Researcher: What is the target, and where is the site?

Modeller: It is an integrase SAM-like N-terminal domain-containing protein from Gammaproteobacteria, possibly just one domain of it. The site is mostly helical, with a few loop residues.

Researcher: The target sequence is MPRSPFLESVRLELRTKRYSIRTEKSYLFWIKSYILFNDKKHPEQMGNQEVERFLNHLAVNKQVSSATQNQALCALIFYIAM

The starting antibody Fv is VH: EVQLVESGGGLVKPGGSLKLSCTASGFKFISYGMSWVRQTPEKRLEWVAFININGNKIYYPDTVKGRFTISRDNAENTLYLQMSSLKSEDTAIYYCARVRHGIMNYWGLGTTLTVSS VL: DIQMTQSPSSLSASLGGRVTITCKASQDIGIGLAWYQHKPGKGPRLLIHYTGHLFPGIPSRFSGSGSGRDYSFSISNLEPEDVATYYCLQWDNQNSFGAGTKLELK

Here is the predicted structure of the unmutated complex.
């Protein structure tokens, strides 16, 4: 896939703040999954409803653990706070 | 560092008009939505307007709808609030705020509007 | 519209102490709850978003929790700079603020 300028900006921020490579891969995975779940809608045009729908999808449709759901939320919060 | 500087506040008689400005620096202005929020003399915070990054989604609460107009000039990194048909209830400190995902994460210092006879 | 009932309206506490402020929403707002600090002459400062997540640069003595309609915010190890008014904000559907809690030191 072509590189997203948005995802590359997130990668750069994670490296600037000295996150581990494992955390970087995890956060980028969750942020990309979130964007794809929302039909590649631009992140600046999404809000709390998109976050809650994605988390509910993980819990109900993918049946992830609460720990995994929280991991996804932490990744989203990182990019939202950028 | 993120900086938001409001200006244009003052004293206006009821029924009057005033335009507020907010100049942004230290971040990519076109990447964020923007809001106006006011603090009343009773110290309540009230959201009054939102505009998205390209201006194609704009929202107001019923209390100001039809009287206030939010706009932005992305080339000048400036947010505006045009206020008309002003009432004494509009007396407040007006803040601009940077928005990401619906949350106001940085705010200016405010500019004061007083609507009084 | 979602109404936020914040309590108490004011608090007086000792330096080094702990305080707790609550907000109750008129309907379920999920994770869409934030807490702000406001001092005269300054703009509001975001402390906590997504119910319990500290905004970057905010000390860990601030904390938040809650779910559904019931949310709380605490400050431990109170310092003089914590004298301020505190507001909850829901942004699950538009924006609604609590009425504020004025914190003073004894």
């Amino acid at each position: 896939m072509p590189r997203s300028p948005f995802l590359e900006s997130v990668r750069l921020e994670l490296r600037t703040k000295r996150y581990s490579i494992r955390t970087e891969k995890s956060y980028l995975f969750w942020i990309k999954s979130y964007i794809l779940f929302n039909d590649k809608k631009h992140p600046e045009q999404m809000g709390n409803q998109e976050v809650e729908r994605f988390l509910n999808h993980l819990a109900v449709n993918k049946q992830v653990s609460s720990a995994t759901q929280n991991q996804a939320l932490c990744a989203l919060i990182f990019y939202i706070a950028m | 560092e993120v900086q938001l500087v409001e200006s244009g506040g003052g004293l206006v008689k009821p029924g009057g008009s005033l335009k507020l400005s907010c100049t942004a620096s230290g971040f990519k202005f076109i990447s964020y939505g923007m809001s106006w929020v006011r603090q009343t003399p009773e110290k309540r915070l009230e959201w009054v307007a939102f505009i998205n990054i390209n201006g194609n989604k704009i929202y107001y609460p019923d209390t100001v709808k039809g009287r206030f107009t939010i706009s932005r000039d992305n080339a000048e990194n400036t947010l505006y609030l045009q206020m008309s048909s002003l009432k004494s209830e509009d007396t407040a400190i007006y803040y601009c705020a940077r928005v990401r995902h619906g949350i106001m994460n940085y705010w200016g210092l405010g500019t004061t509007l007083t609507v009084s006879s | 519209d979602i109404q936020m009932t914040q309590s108490p309206s004011s608090l007086s506490a000792s330096l080094g102490g702990r305080v707790t402020i609550t907000c109750k929403a008129s309907q379920d707002i999920g994770i869409g709850l934030a807490w702000y600090q406001h001092k005269p002459g300054k703009g509001p400062r975001l402390l906590i978003h997504y119910t319990g997540h500290l905004f970057p640069g905010i000390p860990s003595r601030f904390s938040g929790s809650g779910s559904g309609r019931d949310y709380s915010f605490s400050i431990s190890n109170l310092e003089p700079e914590d004298v301020a008014t505190y507001y909850c904000l829901q942004w699950d559907n538009q924006n609604s603020f609590g009425a504020g809690t004025k914190l003073e030191l004894k």

Numbering is sequential along each chain. Binder residues are labelled heavy or light; the rest are the target's.

Modeller: Every structure and binding effect here comes from computation, not measurement. Each design is compared with the reference, the best design so far.

Researcher: Heavy N54, in CDR-H2, only grazes Q45. Is heavy N54S bad news for binding?

Modeller: Yes, predicted binding falls, and the starting design remains the reference. The variant cannot be placed reliably, and so light a contact hardly explains the loss.

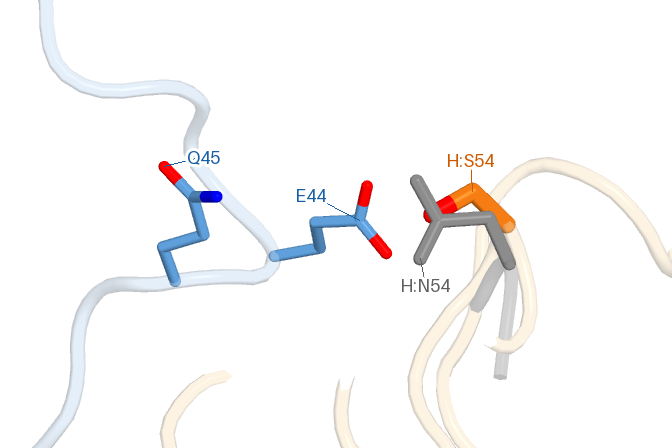
Heavy N54S near E44 and Q45, with the old side chain gray, the new one orange and target residues blue. Each close-up shows one of several predicted models, with close polar atoms joined by dashes; the text goes by what most predictions agree on, which may be fewer bonds.

Researcher: Light Y50, in CDR-L2, rests against I77 and I80. Does light Y50D enhance affinity over the reference?

Modeller: No, predicted affinity is greatly diminished, and no dependable pose emerges. A small, charged side chain probably cannot replace a ring covering two isoleucines.

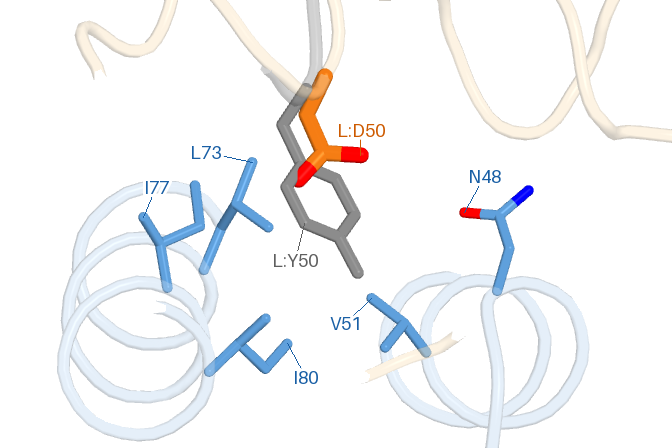
Light Y50D laid onto the reference pose, near L73, I77 and I80.

Researcher: Light H53, in the same loop, touches I77. How does light H53F look?

Modeller: Poor; modelled binding deteriorates, and the pose is uncertain. Phenylalanine would seem to suit an isoleucine neighbour, but histidine's smaller, polar ring may matter.

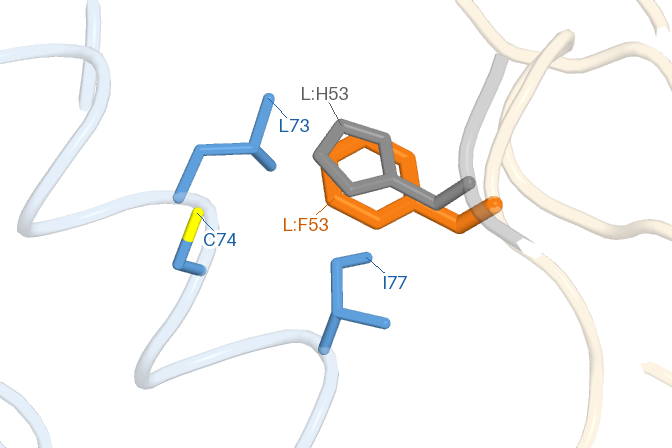
Light H53F near L73, C74 and I77.

Researcher: Back at the tyrosine covering I77 and I80, is light Y50K an upgrade or a downgrade?

Modeller: A large predicted downgrade, with no trustworthy pose. Both charges fare badly here, which suggests the problem is burying a charge against hydrophobic residues while losing the ring.

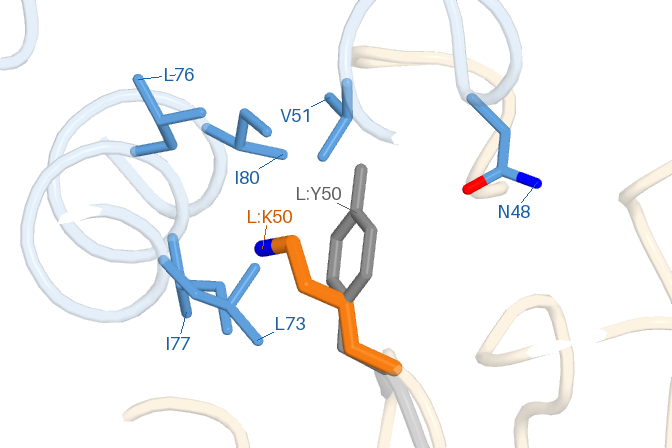
Light Y50K laid onto the reference pose, near L73, I77 and I80.

Researcher: Light D92, in CDR-L3, hydrogen-bonds to N48 but sits near the similarly charged E52. Does light D92I leave binding better or worse?

Modeller: Worse, as predicted, and the placement is unclear. Isoleucine removes the repulsion, but probably offers these polar neighbours nothing in exchange for the hydrogen bond.

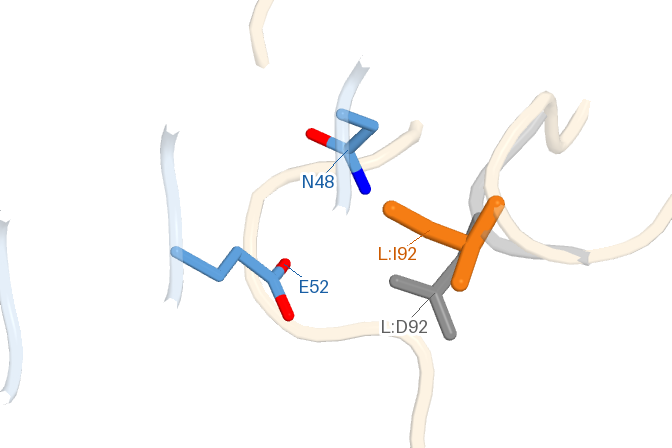
Light D92I laid onto the reference pose, near N48 and E52.

Researcher: Light G32, in CDR-L1, just brushes N48 and E52. Is light G32N bad news?

Modeller: Neither good nor bad in the prediction, so the reference stands. The asparagine hydrogen-bonds to E52, but light I31 loses its packing and backbone hydrogen bond there, and heavy H101 loses its bond to the P43 backbone. Gain and losses seem to cancel.

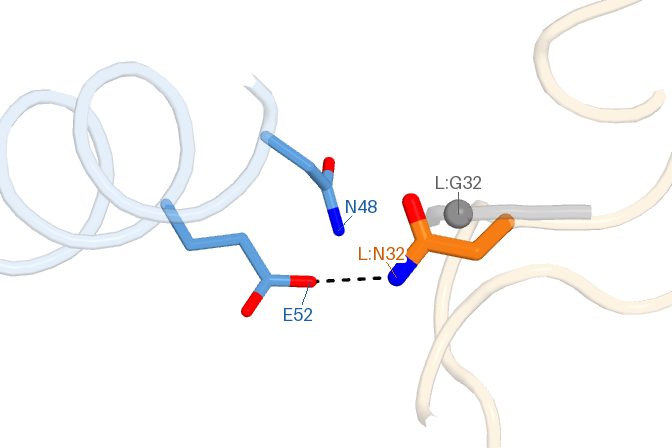
Light G32N near N48 and E52.

Researcher: Heavy R100, in CDR-H3, forms a salt bridge with E44, hydrogen-bonds to the Y79 and M82 backbones and lies against I80. Does heavy R100V enhance affinity?

Modeller: No, computed affinity is diminished, and the pose is unresolved. Valine presumably lacks both the reach and the hydrogen-bond donors for those partners.

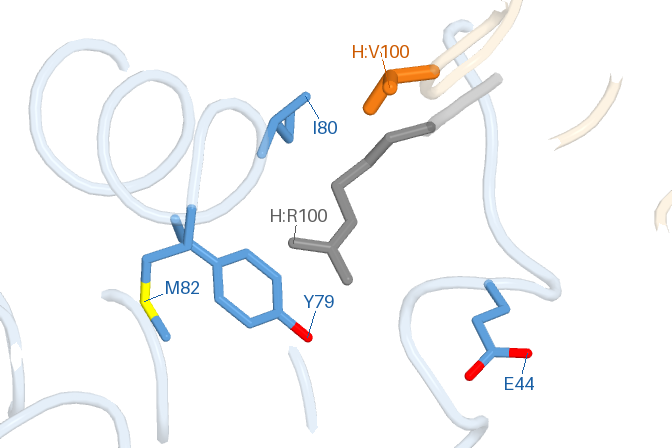
Heavy R100V near E44, Y79, I80 and M82.

Researcher: How does light H53L look, replacing the histidine against I77?

Modeller: Poor; predicted binding deteriorates, with no convincing placement. As with phenylalanine, a more hydrophobic side chain is apparently not what this position needs.

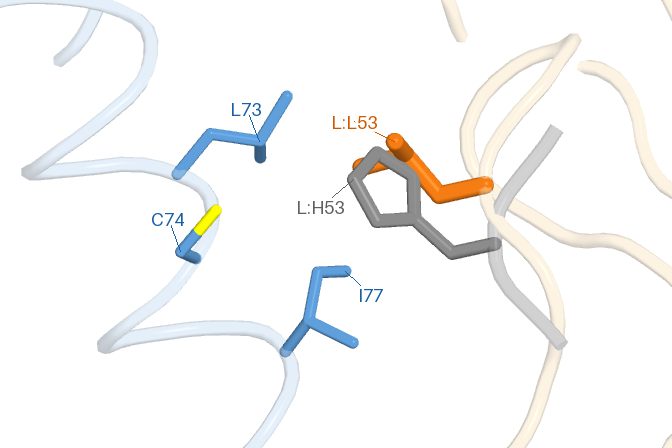
Light H53L near L73, C74 and I77.

Researcher: Light W91, in CDR-L3, leans on N48. Is light W91Y an upgrade or a downgrade?

Modeller: A large predicted upgrade, and it becomes the reference. Tyrosine keeps the N48 contact, and light I31 now reaches L73, while heavy H101 loses its packing with Y34 and its bond to the P43 backbone. The smaller ring may let the loops settle better, though the contacts do not explain so large a gain.

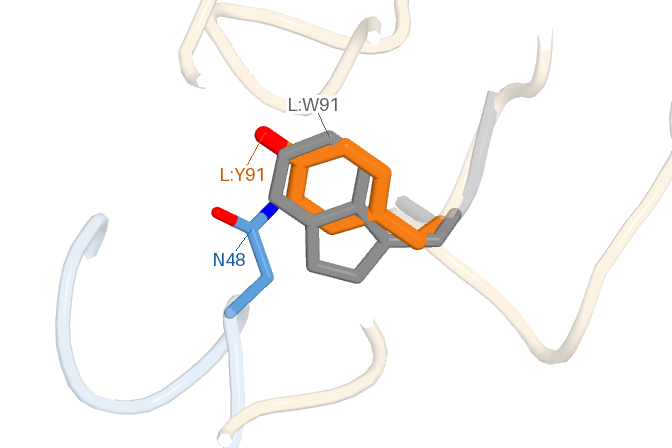
Light W91Y beside N48.

Researcher: Light F55, in CDR-L2, touches A81. Does light F55L leave binding better or worse than this reference?

Modeller: Worse, by the prediction. Leucine still touches A81 and light H49 gains contact with I77, but light P56 comes away from A81. The aromatic ring may help hold that stretch against the target.

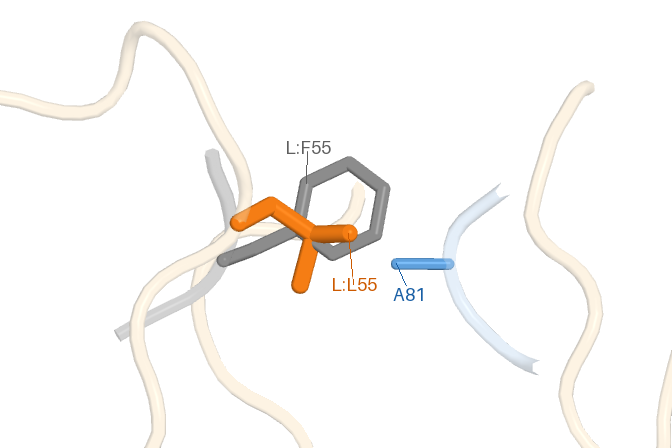
Light F55L beside A81.

Researcher: Heavy G102, in CDR-H3, makes no consistent contact with the target. Is heavy G102D bad news?

Modeller: No, it is good news for predicted binding, and the substitution joins the reference. Aspartate nestles against G47 and hydrogen-bonds to the N48 backbone. Heavy H101 regains its packing with Y34, while heavy R100 loses the E44 salt bridge. Pairing with a backbone amide probably outweighs that loss.

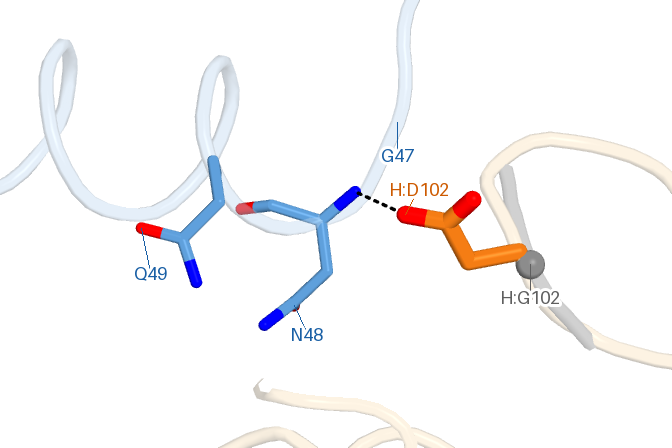
Heavy G102D near G47, N48 and Q49.

Researcher: Light D92 now hydrogen-bonds to N48 and Q49, still close to E52. Does light D92K enhance affinity?

Modeller: Yes, predicted affinity is enhanced, and this design is the new reference. Lysine lies along E52 and forms a salt bridge with it, although the aspartate's hydrogen bonds go, as does the one from the light I31 backbone to E52. Unlike isoleucine, it turns repulsion into attraction, which likely pays for those losses.

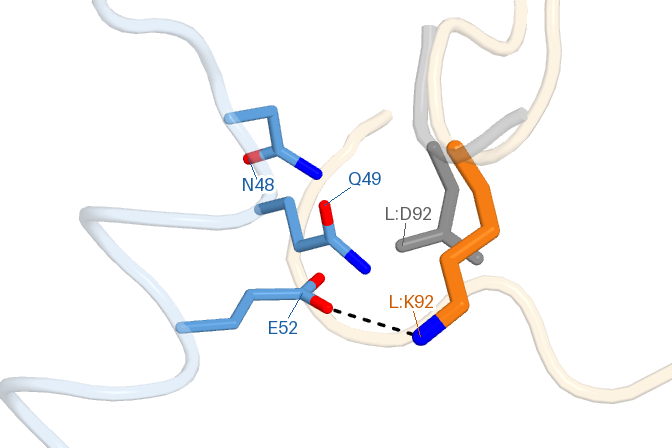
Light D92K near N48, Q49 and E52.

Researcher: Light H53 still touches I77. How does light H53F look on this reference?

Modeller: Poor again; modelled binding deteriorates. Yet phenylalanine contacts L73, C74 and I77, and heavy R100 gains a hydrogen bond to the I80 backbone. The contacts do not explain the drop, a reminder that touching more of the target need not help.

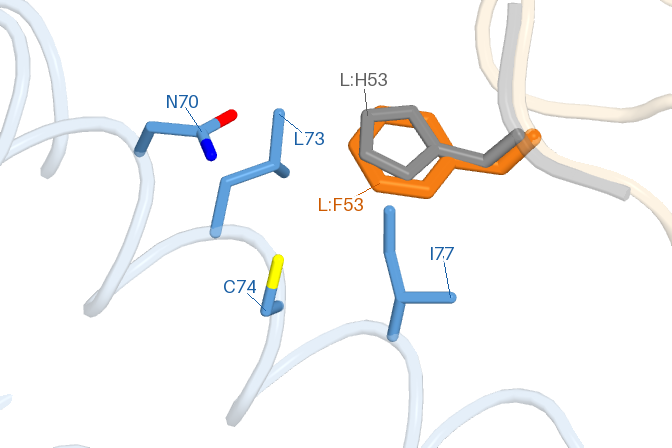
Light H53F near N70, L73, C74 and I77.

Researcher: Heavy R100 now lies against Y79 and I80, hydrogen-bonding to Y79 and to the Y79 and M82 backbones. Is heavy R100D an upgrade or a downgrade?

Modeller: A large predicted downgrade, with no reliable pose. Like valine, aspartate is short and cannot donate to backbone carbonyls, and its charge may also repel E44.

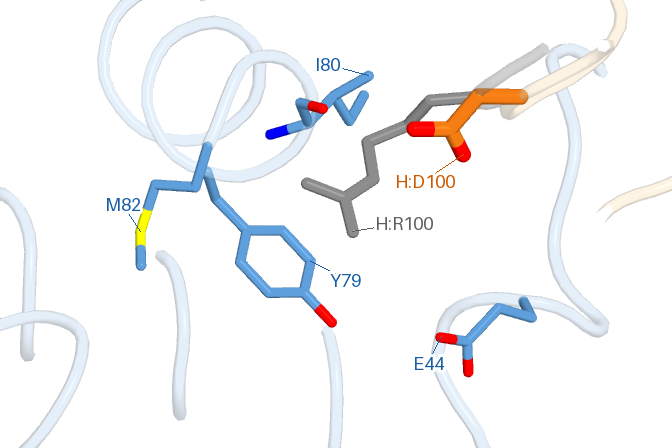
Heavy R100D near E44, Y79, I80 and M82.

Researcher: Light Y50 still covers I77 and I80. Does light Y50N leave binding better or worse?

Modeller: Predicted binding is worse. Asparagine keeps I77 but misses I80. Light H49 picks up I77 and heavy H101 bonds to the M46 backbone, while heavy R100 loses a hydrogen bond to Y79. Even an uncharged replacement falls short, so the broad ring itself probably matters.

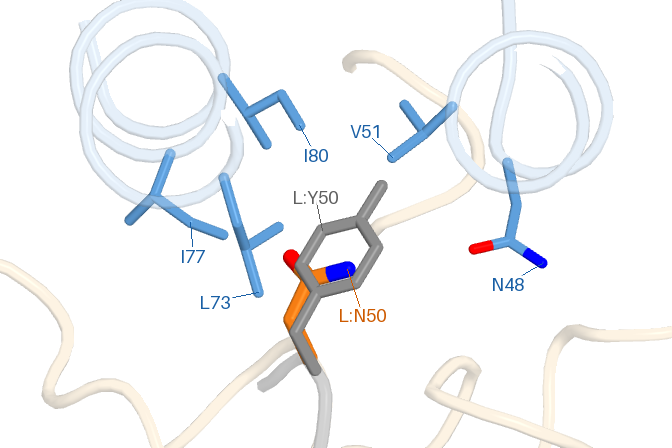
Light Y50N near L73, I77 and I80.

Researcher: Heavy H101, in CDR-H3, hydrogen-bonds to Y34 and sits among M46, G47, Y79 and I80. Is heavy H101Y bad news?

Modeller: Yes, computed binding declines. Tyrosine keeps those contacts, adds packing with Y34, N48 and V51, and hydrogen-bonds to the P43 backbone and, through its own backbone, to N48. Light H49 also reaches I77. However, heavy S31 loses its hydrogen bond to E44, heavy I53 leaves Q45, and heavy K57 moves away from the similarly charged K41. The larger ring may push the neighbouring heavy loops off the target.

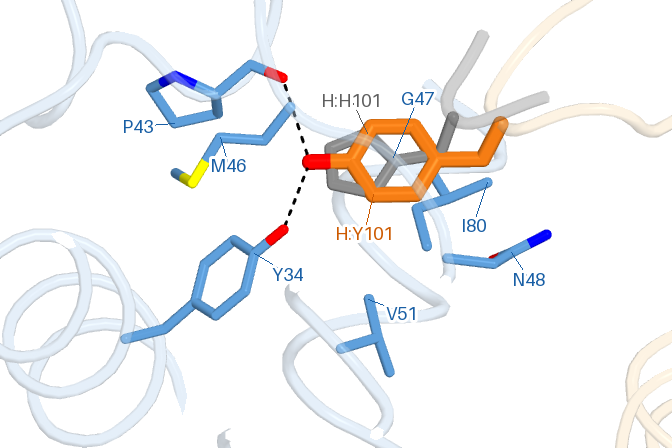
Heavy H101Y among Y34, P43, M46, G47, N48, V51 and I80.

Researcher: Which design comes out best overall?

Modeller: The one carrying light W91Y, heavy G102D and light D92K. It is predicted to bind far better than the start, with a confidently modelled interface.

Its sequence is VH: EVQLVESGGGLVKPGGSLKLSCTASGFKFISYGMSWVRQTPEKRLEWVAFININGNKIYYPDTVKGRFTISRDNAENTLYLQMSSLKSEDTAIYYCARVRHDIMNYWGLGTTLTVSS VL: DIQMTQSPSSLSASLGGRVTITCKASQDIGIGLAWYQHKPGKGPRLLIHYTGHLFPGIPSRFSGSGSGRDYSFSISNLEPEDVATYYCLQYKNQNSFGAGTKLELK

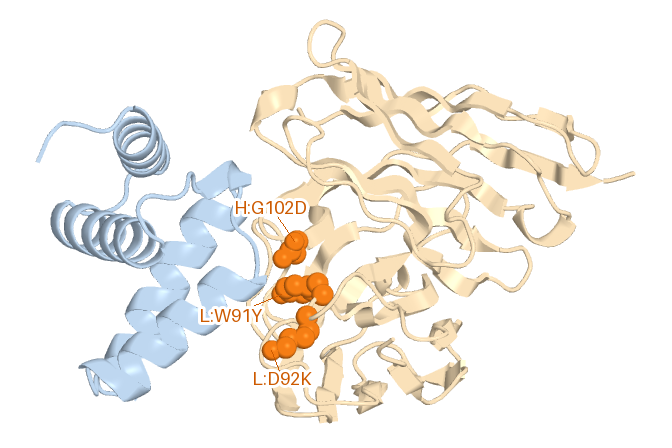
The final complex, with the target pale blue, the binder pale orange and the side chains that differ from the start as orange spheres.

Researcher: What does this target want from a binder?

Modeller: The predictions favor aromatic cover on the hydrophobic patch, with light Y50 over I77 and I80 and light F55 at A81, alongside the polar ring of light H53. In CDR-H3, they favor a long hydrogen-bond donor, heavy R100, for the Y79 and M82 backbones; a compact ring, heavy H101, near Y34; and an acceptor, heavy D102, for the N48 backbone. At light 91 they prefer tyrosine to tryptophan, and at light 92 a positive charge facing E52.

They argue against charged or small side chains at light 50, short ones at heavy 100, leucine at light 55 and serine at heavy 54. They also disfavor purely hydrophobic replacements at light 53 or 92, and extra bulk at heavy 101, even when it adds contacts.